Researcher: The target is a DUF2493 domain-containing protein, with this sequence: MQIFICIFTIETDKNTMKTALLASRHLTKPEHYEKIKVALQELGTTHVLHGAEGAGKEHAQTWAKETGNAETGYAPDWSTHGRAAGPIRGKKLIADADNCLALWDGKSPGTRHELAEARRQGKRVKLLLE

The starting binder is this nanobody: QVQLQESGGGLVQAGGSLRLSCAASGRIYKILLMGWYRQAPGKERELVATIKSNGRIDYADSVRGRFTIARDNAKNTVYLQMNSLNPEDTAVYYCNAIVQLGPTWDYDDYWGQGTQVTVSS

This is the structural model for those sequences.
Amino acid sequence: MQIFICIFTIETDKNTMKTALLASRHLTKPEHYEKIKVALQELGTTHVLHGAEGAGKEHAQTWAKETGNAETGYAPDWSTHGRAAGPIRGKKLIADADNCLALWDGKSPGTRHELAEARRQGKRVKLLLE
Amino acid sequence: QVQLQESGGGLVQAGGSLRLSCAASGRIYKILLMGWYRQAPGKERELVATIKSNGRIDYADSVRGRFTIARDNAKNTVYLQMNSLNPEDTAVYYCNAIVQLGPTWDYDDYWGQGTQVTVSS
């Protein structure tokens, strides 16, 4: 009886996939969304986590509406953390994810920092350079 | 796994030119981005120029029109042609590369050791 429950639990875990969407804030074009959509499908994503701002928020919300899947925004707490609010938010966002999808313009330091944080946490990252 | 070797730095008088080179070597599946950053004494490292595998180029405003980045994909090498140099261009110049290490989505971020550029008045 216990063995069968363990087997089903393992299969249930594989049916839930949370992806942190780490996007440079200005990459809002429809072609950016299409690349995100393909990548999220390849990752098997059922839930997008995002930073509650910029292109990451816009793309995640569009994706969730189109697919019926979930999205969750992580807003920075400026009143508590001041200038550290962004990095603290990013660290928690990445920690809660199973993997990461980054959409990076190749220069934005915020996205570069998030890529480094994802690597520090041992998360797999799919990188889309735009 | 990957090493970046800069060359071409040195001392030059204002108005002069230098050409920096950076060759990437090691286990490389695909170079996604190469670029140049610089750091002057007492200042933070700043972007100078990048070139992506799709050919898209970005420049810092302070160097646009004077510096040109180019890439030789066959040699995994990036160049920075620096013209009309002025003393404010004096800095250590660092090569940067984002390298895909295999056919999966593994990548890593690499930096060179830096090459000094000094522009005298």
């Amino acid at each position: 009886m216990q063995i069968f429950i363990c087997i089903f639990t393992i299969e249930t875990d594989k049916n839930t996939m949370k992806t942190a969407l780490l996007a440079s804030r200005h990459l809002t074009k429809p072609e950016h969304y299409e690349k995100i959509k393909v990548a999220l499908q390849e990752l098997g994503t059922t839930h997008v986590l995002h930073g509650a701002e910029g292109a990451g928020k816009e793309h995640a919300q569009t994706w969730a509406k189109e697919t019926g899947n979930a999205e969750t925004g992580y807003a920075p707490d400026w009143s508590t953390h001041g200038r550290a609010a962004g990095p603290i938010r990013g660290k928690k966002l990445i920690a809660d994810a199973d993997n990461c999808l980054a959409l990076w313009d190749g220069k934005s330091p915020g996205t570069r920092h998030e890529l480094a944080e994802a690597r520090r946490q041992g998360k797999r990252v799919k990188l889309l350079l735009e | 796994q990957v090493q970046l070797q800069e060359s071409g730095g040195g001392l030059v008088q204002a108005g002069g030119s230098l050409r920096l080179s950076c060759a990437a070597s090691g286990r490389i599946y695909k170079i996604l981005l190469m670029g140049w950053y610089r750091q002057a004494p007492g200042k933070e490292r700043e972007l100078v120029a990048t070139i992506k595998s799709n050919g898209r180029i970005d420049y810092a405003d302070s160097v646009r029109g004077r510096f040109t980045i180019a890439r030789d994909n066959a040699k995994n090498t990036v160049y920075l042609q620096m013209n009309s140099l002025n003393p404010e261009d004096t800095a250590v110049y660092y090569c940067n590369a984002i390298v895909q290490l295999g056919p999966t989505w593994d990548y890593d971020d690499y930096w060179g050791q830096g090459t000094q550029v000094t522009v005298s008045s």

Modeller: Nothing here is measured; all structures and effects on binding are computed predictions.

Researcher: Does the binder double replacement Leu32→Ala/Asp109→Arg weaken or strengthen its grip on the target?

Modeller: It greatly weakens the predicted grip. In the starting design, CDR1 Leu32 rests against target Leu129, and CDR3 Asp109 forms a salt bridge with target Arg112. The variant has no reliable placement. Alanine offers less hydrophobic surface and arginine would bring like charges together, so either could be responsible.

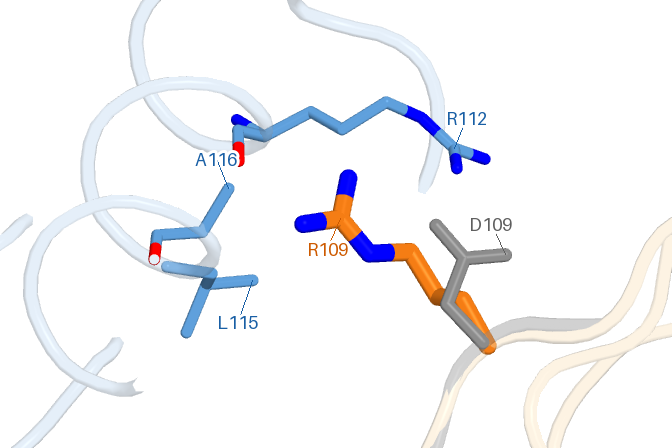
Asp109→Arg overlaid on the earlier design's pose, with the old side chain gray, the new one orange, and target Arg112, Leu115 and Ala116 blue. In every panel, a dashed line is a polar contact in that particular model; some don't hold up in repeat predictions, and the text doesn't count them.

Researcher: Where does Tyr107→Phe/Asp109→Trp stand relative to the starting design?

Modeller: Behind it in predicted binding. In CDR3, Phe107 keeps tyrosine's contacts with target Val125 and Leu127 and adds Leu115. Trp109 lies against target Leu115 and Ala116, but target Arg112 loses both the salt bridge and a hydrogen bond from binder Asn96. The added packing seems not to repay those polar losses.

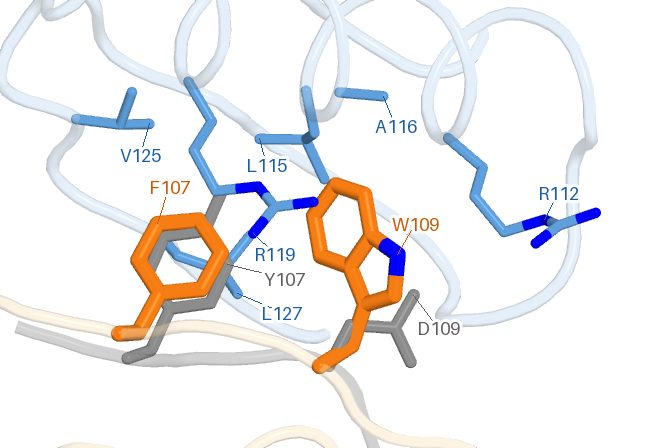
Tyr107→Phe/Asp109→Trp with target Arg112, Leu115, Ala116, Val125 and Leu127.

Researcher: Is Asp58→Lys beneficial, detrimental or neutral?

Modeller: Strongly detrimental, by prediction. Asp58 in CDR2 sits against target Lys107 and forms a salt bridge with it. With lysine there, no dependable complex emerges, plausibly because attraction has become repulsion.

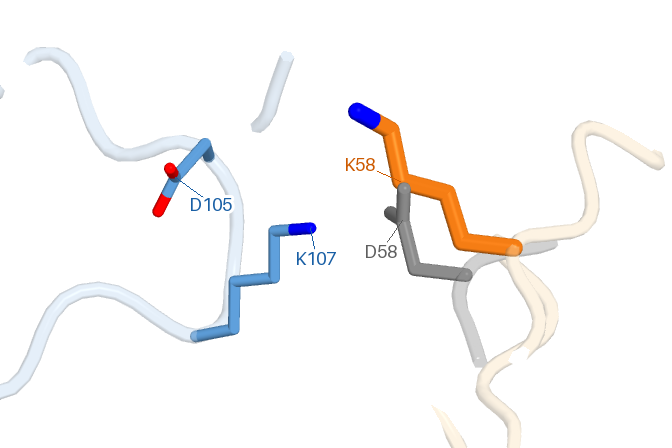
Asp58→Lys with target Asp105 and Lys107.

Researcher: Is binding preserved, improved or reduced following Asp109→Ser?

Modeller: Predicted binding is reduced. The salt bridge to target Arg112 gives way to a glancing contact. This single replacement isolates binder position 109, and suggests that a small polar group cannot stand in for the negative charge.

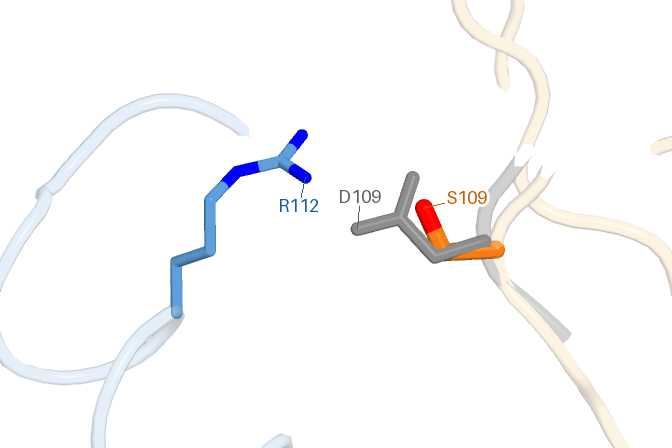
Asp109→Ser with target Arg112.

Researcher: Does Leu33→Ile/Tyr107→Phe tighten or loosen the grip?

Modeller: It loosens the modelled grip. In CDR1, Ile33 retains leucine's contacts with target Gly106 and Leu129 and adds Trp104. Phe107 again adds target Leu115, and its backbone hydrogen-bonds to target Arg119. Binder Lys52 gains a hydrogen bond to the target's Glu130 backbone, while binder Leu32 comes off target Leu129. These are mostly gains, so the contacts do not readily explain the decline.

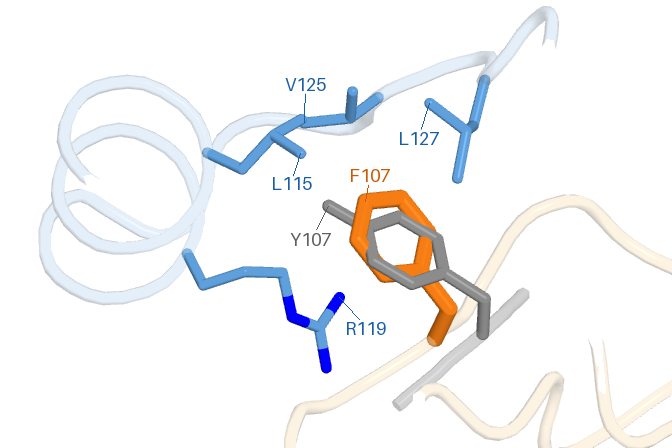
Tyr107→Phe with target Leu115, Arg119, Val125 and Leu127.

Researcher: How does Leu33→Val/Asp108→Trp compare with the current lead, still the starting design?

Modeller: It is predicted to fall far behind, with no trustworthy binding arrangement. Valine shortens a side chain that meets target Gly106 and Leu129, while tryptophan puts a bulky ring where CDR3 Asp108 forms a salt bridge with target Arg119. Their effects cannot be separated here.

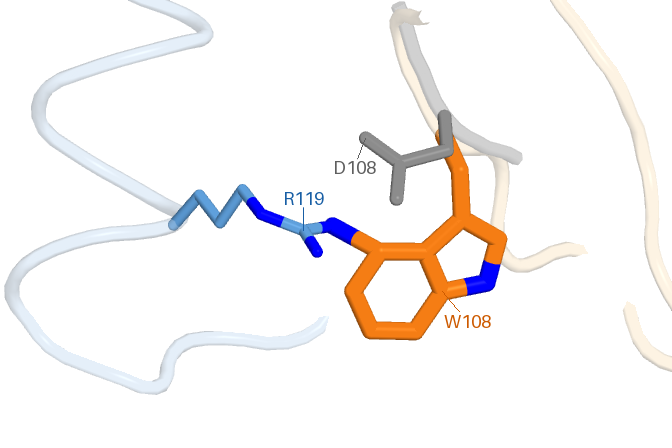
Asp108→Trp with target Arg119.

Researcher: Which label fits Asp109→Tyr: beneficial, detrimental or neutral?

Modeller: Detrimental, and heavily so in the prediction. The charge that pairs with target Arg112 is gone, and the binder cannot be placed with confidence. Tyrosine fares worse than serine, perhaps because it adds awkward bulk to the loss of charge.

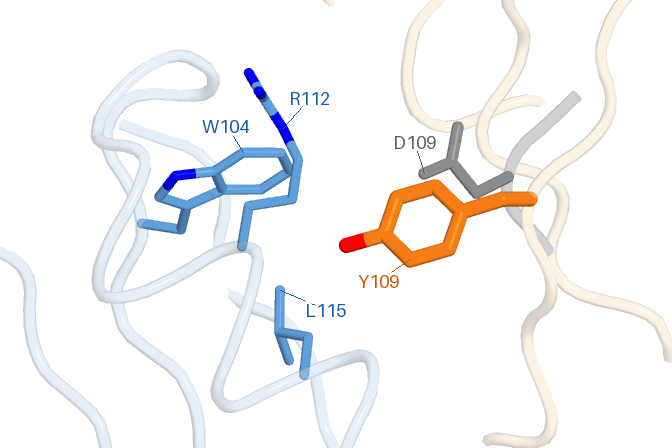
Asp109→Tyr with target Trp104, Arg112 and Leu115.

Researcher: Does Leu33→Gln/Tyr107→Phe leave binding preserved, improved or reduced?

Modeller: Predicted binding improves, and this pair becomes the current lead. Gln33 gives up leucine's contact with target Leu129 but stays against Gly106 and hydrogen-bonds to its backbone. Phe107 nestles among target Leu115, Val125 and Leu127, with its backbone bonding to Arg119. Binder Lys52 takes over from Leu32 in packing against target Leu129. Binder Asp58 loses its packing, though not its salt bridge, with target Lys107, and binder Asn96 loses its bond to target Arg112.

The earlier Leu33→Ile/Tyr107→Phe variant differs only at position 33, so glutamine outperforms isoleucine there, probably through its amide's hydrogen bond. Phenylalanine's own contribution is not isolated.

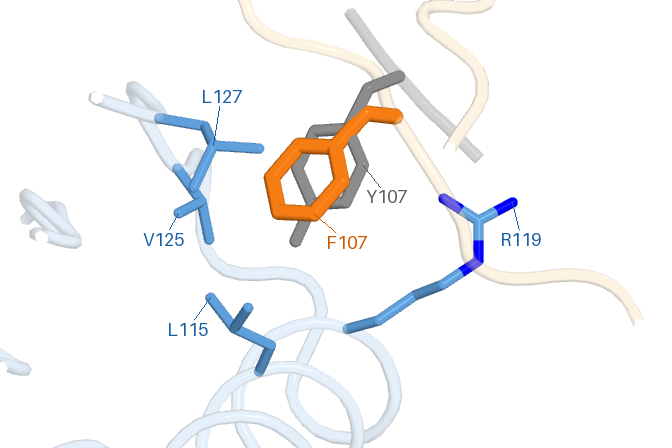
Tyr107→Phe beside target Leu115, Arg119, Val125 and Leu127.

Researcher: Does Gln33→Tyr strengthen or weaken that lead's hold?

Modeller: It sharply weakens the predicted hold. Tyr33 keeps the hydrogen bond to target Gly106 and also reaches Trp104 and Leu129. Binder Lys52, Asn96 and Ile98 gain contacts with target Glu130, Arg112 and Leu127, respectively, but framework Tyr37 loses its hydrogen bond to target Arg112. The ring may unsettle its neighbours, though the contacts hardly account for so large a drop.

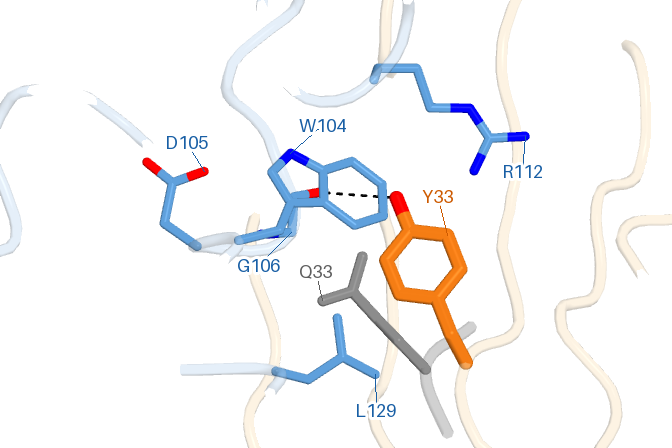
Gln33→Tyr with target Trp104, Gly106, Arg112 and Leu129.

Researcher: Where does Leu32→Asn/Asp58→Gly stand against the current lead?

Modeller: Far behind, as modelled. Binder Leu32 only grazes target Leu127 and Leu129, and asparagine merely brushes Leu129. Gly58 forfeits the salt bridge to target Lys107, and binder Phe107 slips off target Val125. The missing bridge is a likely cause, given Asp58→Lys, but this pair does not prove it.

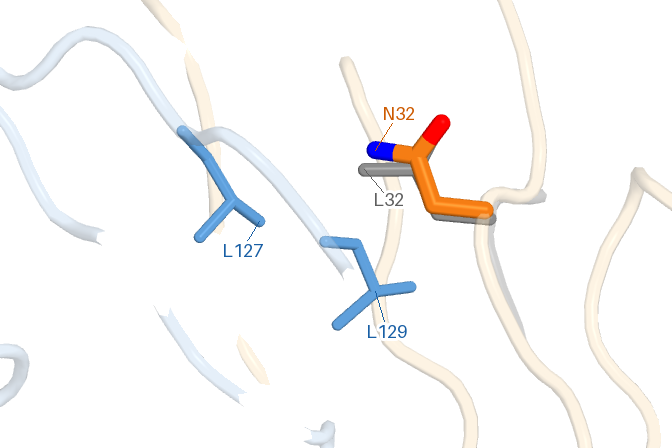
Leu32→Asn with target Leu127 and Leu129.

Researcher: Would you call Phe107→Asp beneficial, detrimental or neutral?

Modeller: Severely detrimental to predicted binding. The ring covers target Leu115, Val125 and Leu127, and with aspartate no convincing pose is found. A short, charged side chain is presumably a poor match for that hydrophobic patch.

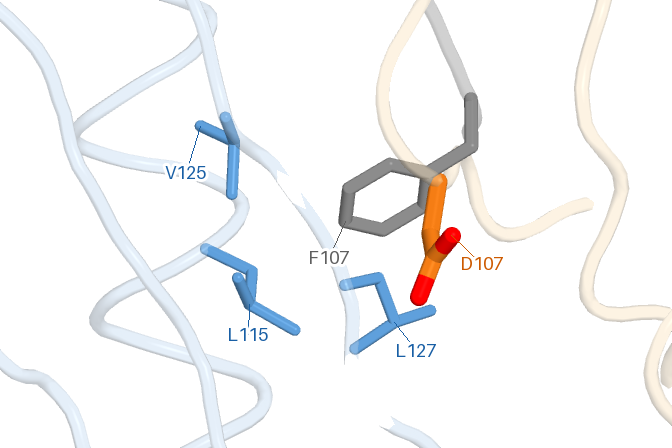
Phe107→Asp overlaid on the earlier design's pose, with target Leu115, Val125 and Leu127.

Researcher: After Leu101→Phe, is binding preserved, improved or reduced?

Modeller: Essentially preserved in the prediction, and the current lead stays. Neither side chain at this CDR3 position makes lasting contact with the target, which probably explains the indifference.

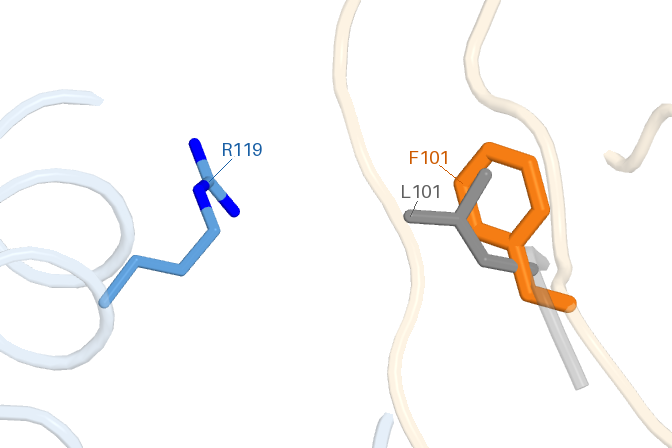
Leu101→Phe with target Arg119.

Researcher: Does Gln33→Asn weaken or strengthen the grip?

Modeller: The computed grip is much weaker. Asn33 only skims target Gly106 and Leu129, and the hydrogen bond to the Gly106 backbone disappears. It carries the same amide on a chain one carbon shorter, so reach appears to matter.

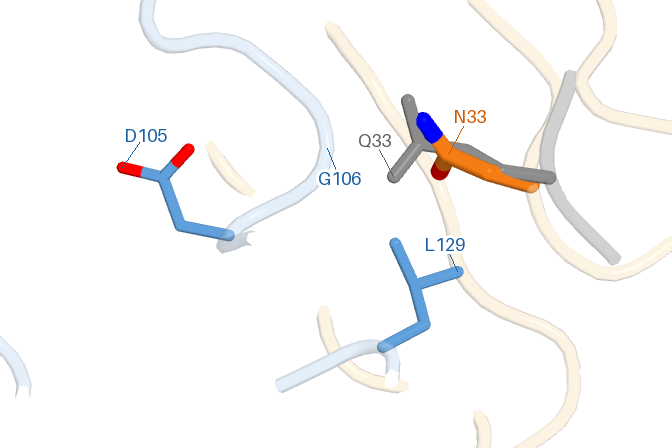
Gln33→Asn with target Asp105, Gly106 and Leu129.

Researcher: Is Asp108→Gly ahead of, behind or level with the current lead?

Modeller: Ahead in predicted binding, so it is carried forward. Asp108 leans on target Arg119 and forms a salt bridge with it, whereas glycine has no persistent target contact. The contacts therefore do not explain the gain. Glycine may let CDR3 adopt a more comfortable backbone shape, a freedom the earlier tryptophan would not offer.

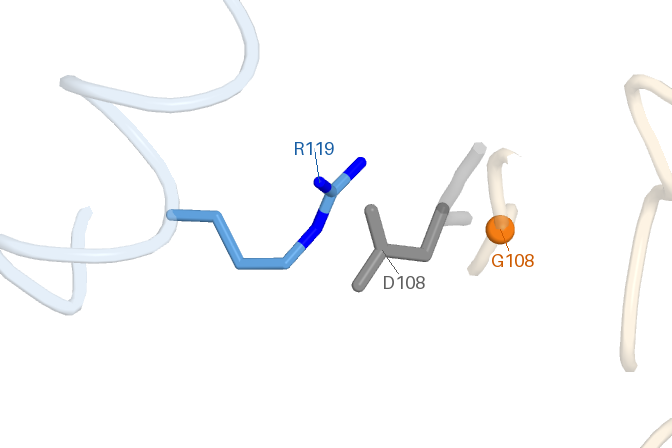
Asp108→Gly with target Arg119.

Researcher: Is Lys52→Asp/Ile98→Leu beneficial, detrimental or neutral?

Modeller: It is predicted to be highly detrimental. CDR2 Lys52 hydrogen-bonds to the backbone of target Asp105 and lies along Leu129 and Glu130; aspartate keeps none of this. In CDR3, Leu98 retains isoleucine's contact with target Trp104 and adds Leu129. Target Arg112 regains its bond from binder Asn96 but loses contact with framework Trp111. A short acid near the target's acidic residues is the likelier culprit, although neither replacement is tested alone.

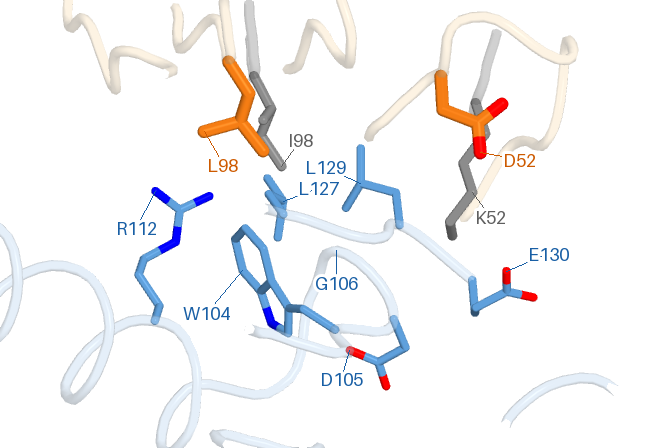
Lys52→Asp/Ile98→Leu with target Trp104, Asp105, Arg112, Leu129 and Glu130.

Researcher: Is binding preserved, improved or reduced by the binder's Trp105→Asp?

Modeller: Improved, by prediction, and the replacement joins the current lead. The CDR3 tryptophan spreads over target Leu43, Arg124, Val125 and Lys126. Aspartate stays against Lys126 and forms salt bridges with both it and Arg124. This basic patch seems to reward opposite charge more than broad aromatic coverage.

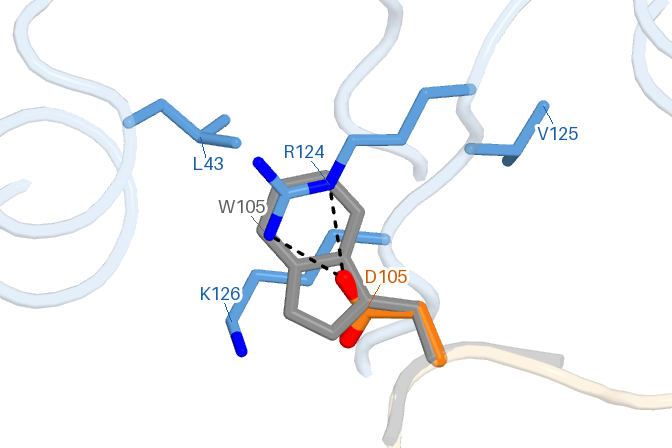
Trp105→Asp with target Leu43, Arg124, Val125 and Lys126.

Researcher: On this background, does Phe107→Asp strengthen or weaken the grip?

Modeller: It weakens the predicted grip and is not kept. Phe107 here contacts target Arg119, Val125 and Leu127, while aspartate retains only Leu127. The penalty is milder than in the earlier trial, but again points to a need for hydrophobic bulk.

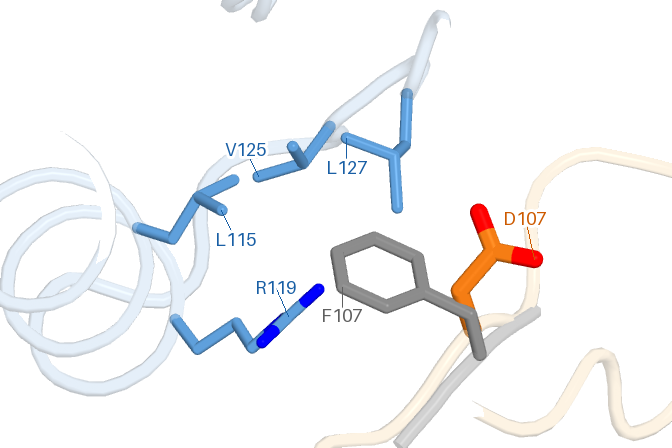
Phe107→Asp with target Leu115, Arg119, Val125 and Leu127.

Researcher: Which design is best overall?

Modeller: The one carrying Leu33→Gln/Trp105→Asp/Tyr107→Phe/Asp108→Gly. It is predicted to bind far better than the start, with a confidently modelled interface. Its sequence is: QVQLQESGGGLVQAGGSLRLSCAASGRIYKILQMGWYRQAPGKERELVATIKSNGRIDYADSVRGRFTIARDNAKNTVYLQMNSLNPEDTAVYYCNAIVQLGPTDDFGDYWGQGTQVTVSS

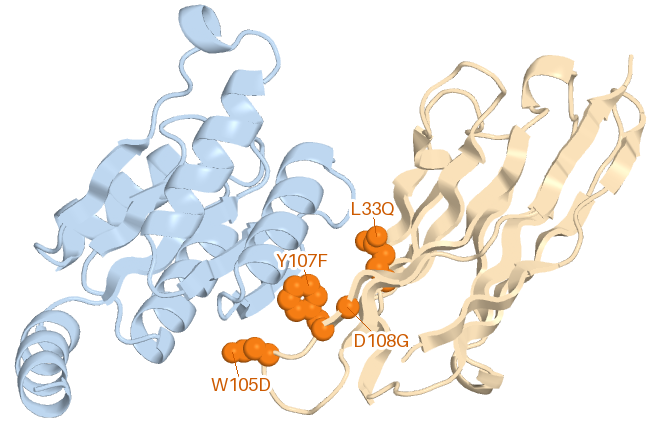
The whole final complex, with the target pale blue, the binder pale orange and side chains that differ from the start as orange spheres.

Researcher: What does this target want from a binder?

Modeller: The predictions favor acids facing its basic residues: binder Asp58 at target Lys107, binder Asp109 at target Arg112, and binder Asp105 at target Arg124 and Lys126. Not every salt bridge earns its place, since glycine is preferred to aspartate at binder position 108.

They also favor a hydrophobic ring at binder position 107, over target Val125 and Leu127, and glutamine at 33, long enough to bond to the target's Gly106 backbone. Binder Lys52 and Arg56 bond to the backbone of target Asp105 and Glu130, respectively, while binder Ile98 covers target Trp104 and Leu129. From the framework, Tyr37 and Trp111 meet target Arg112, and Leu47 meets target Lys107, though none of these supporting residues is tested alone.

The predictions argue against removing or reversing the binder's charges at 58 and 109, putting an acid at 107 or probably 52, and using a shorter amide or a bulky ring at 33. Extra contacts alone are a poor guide to predicted binding.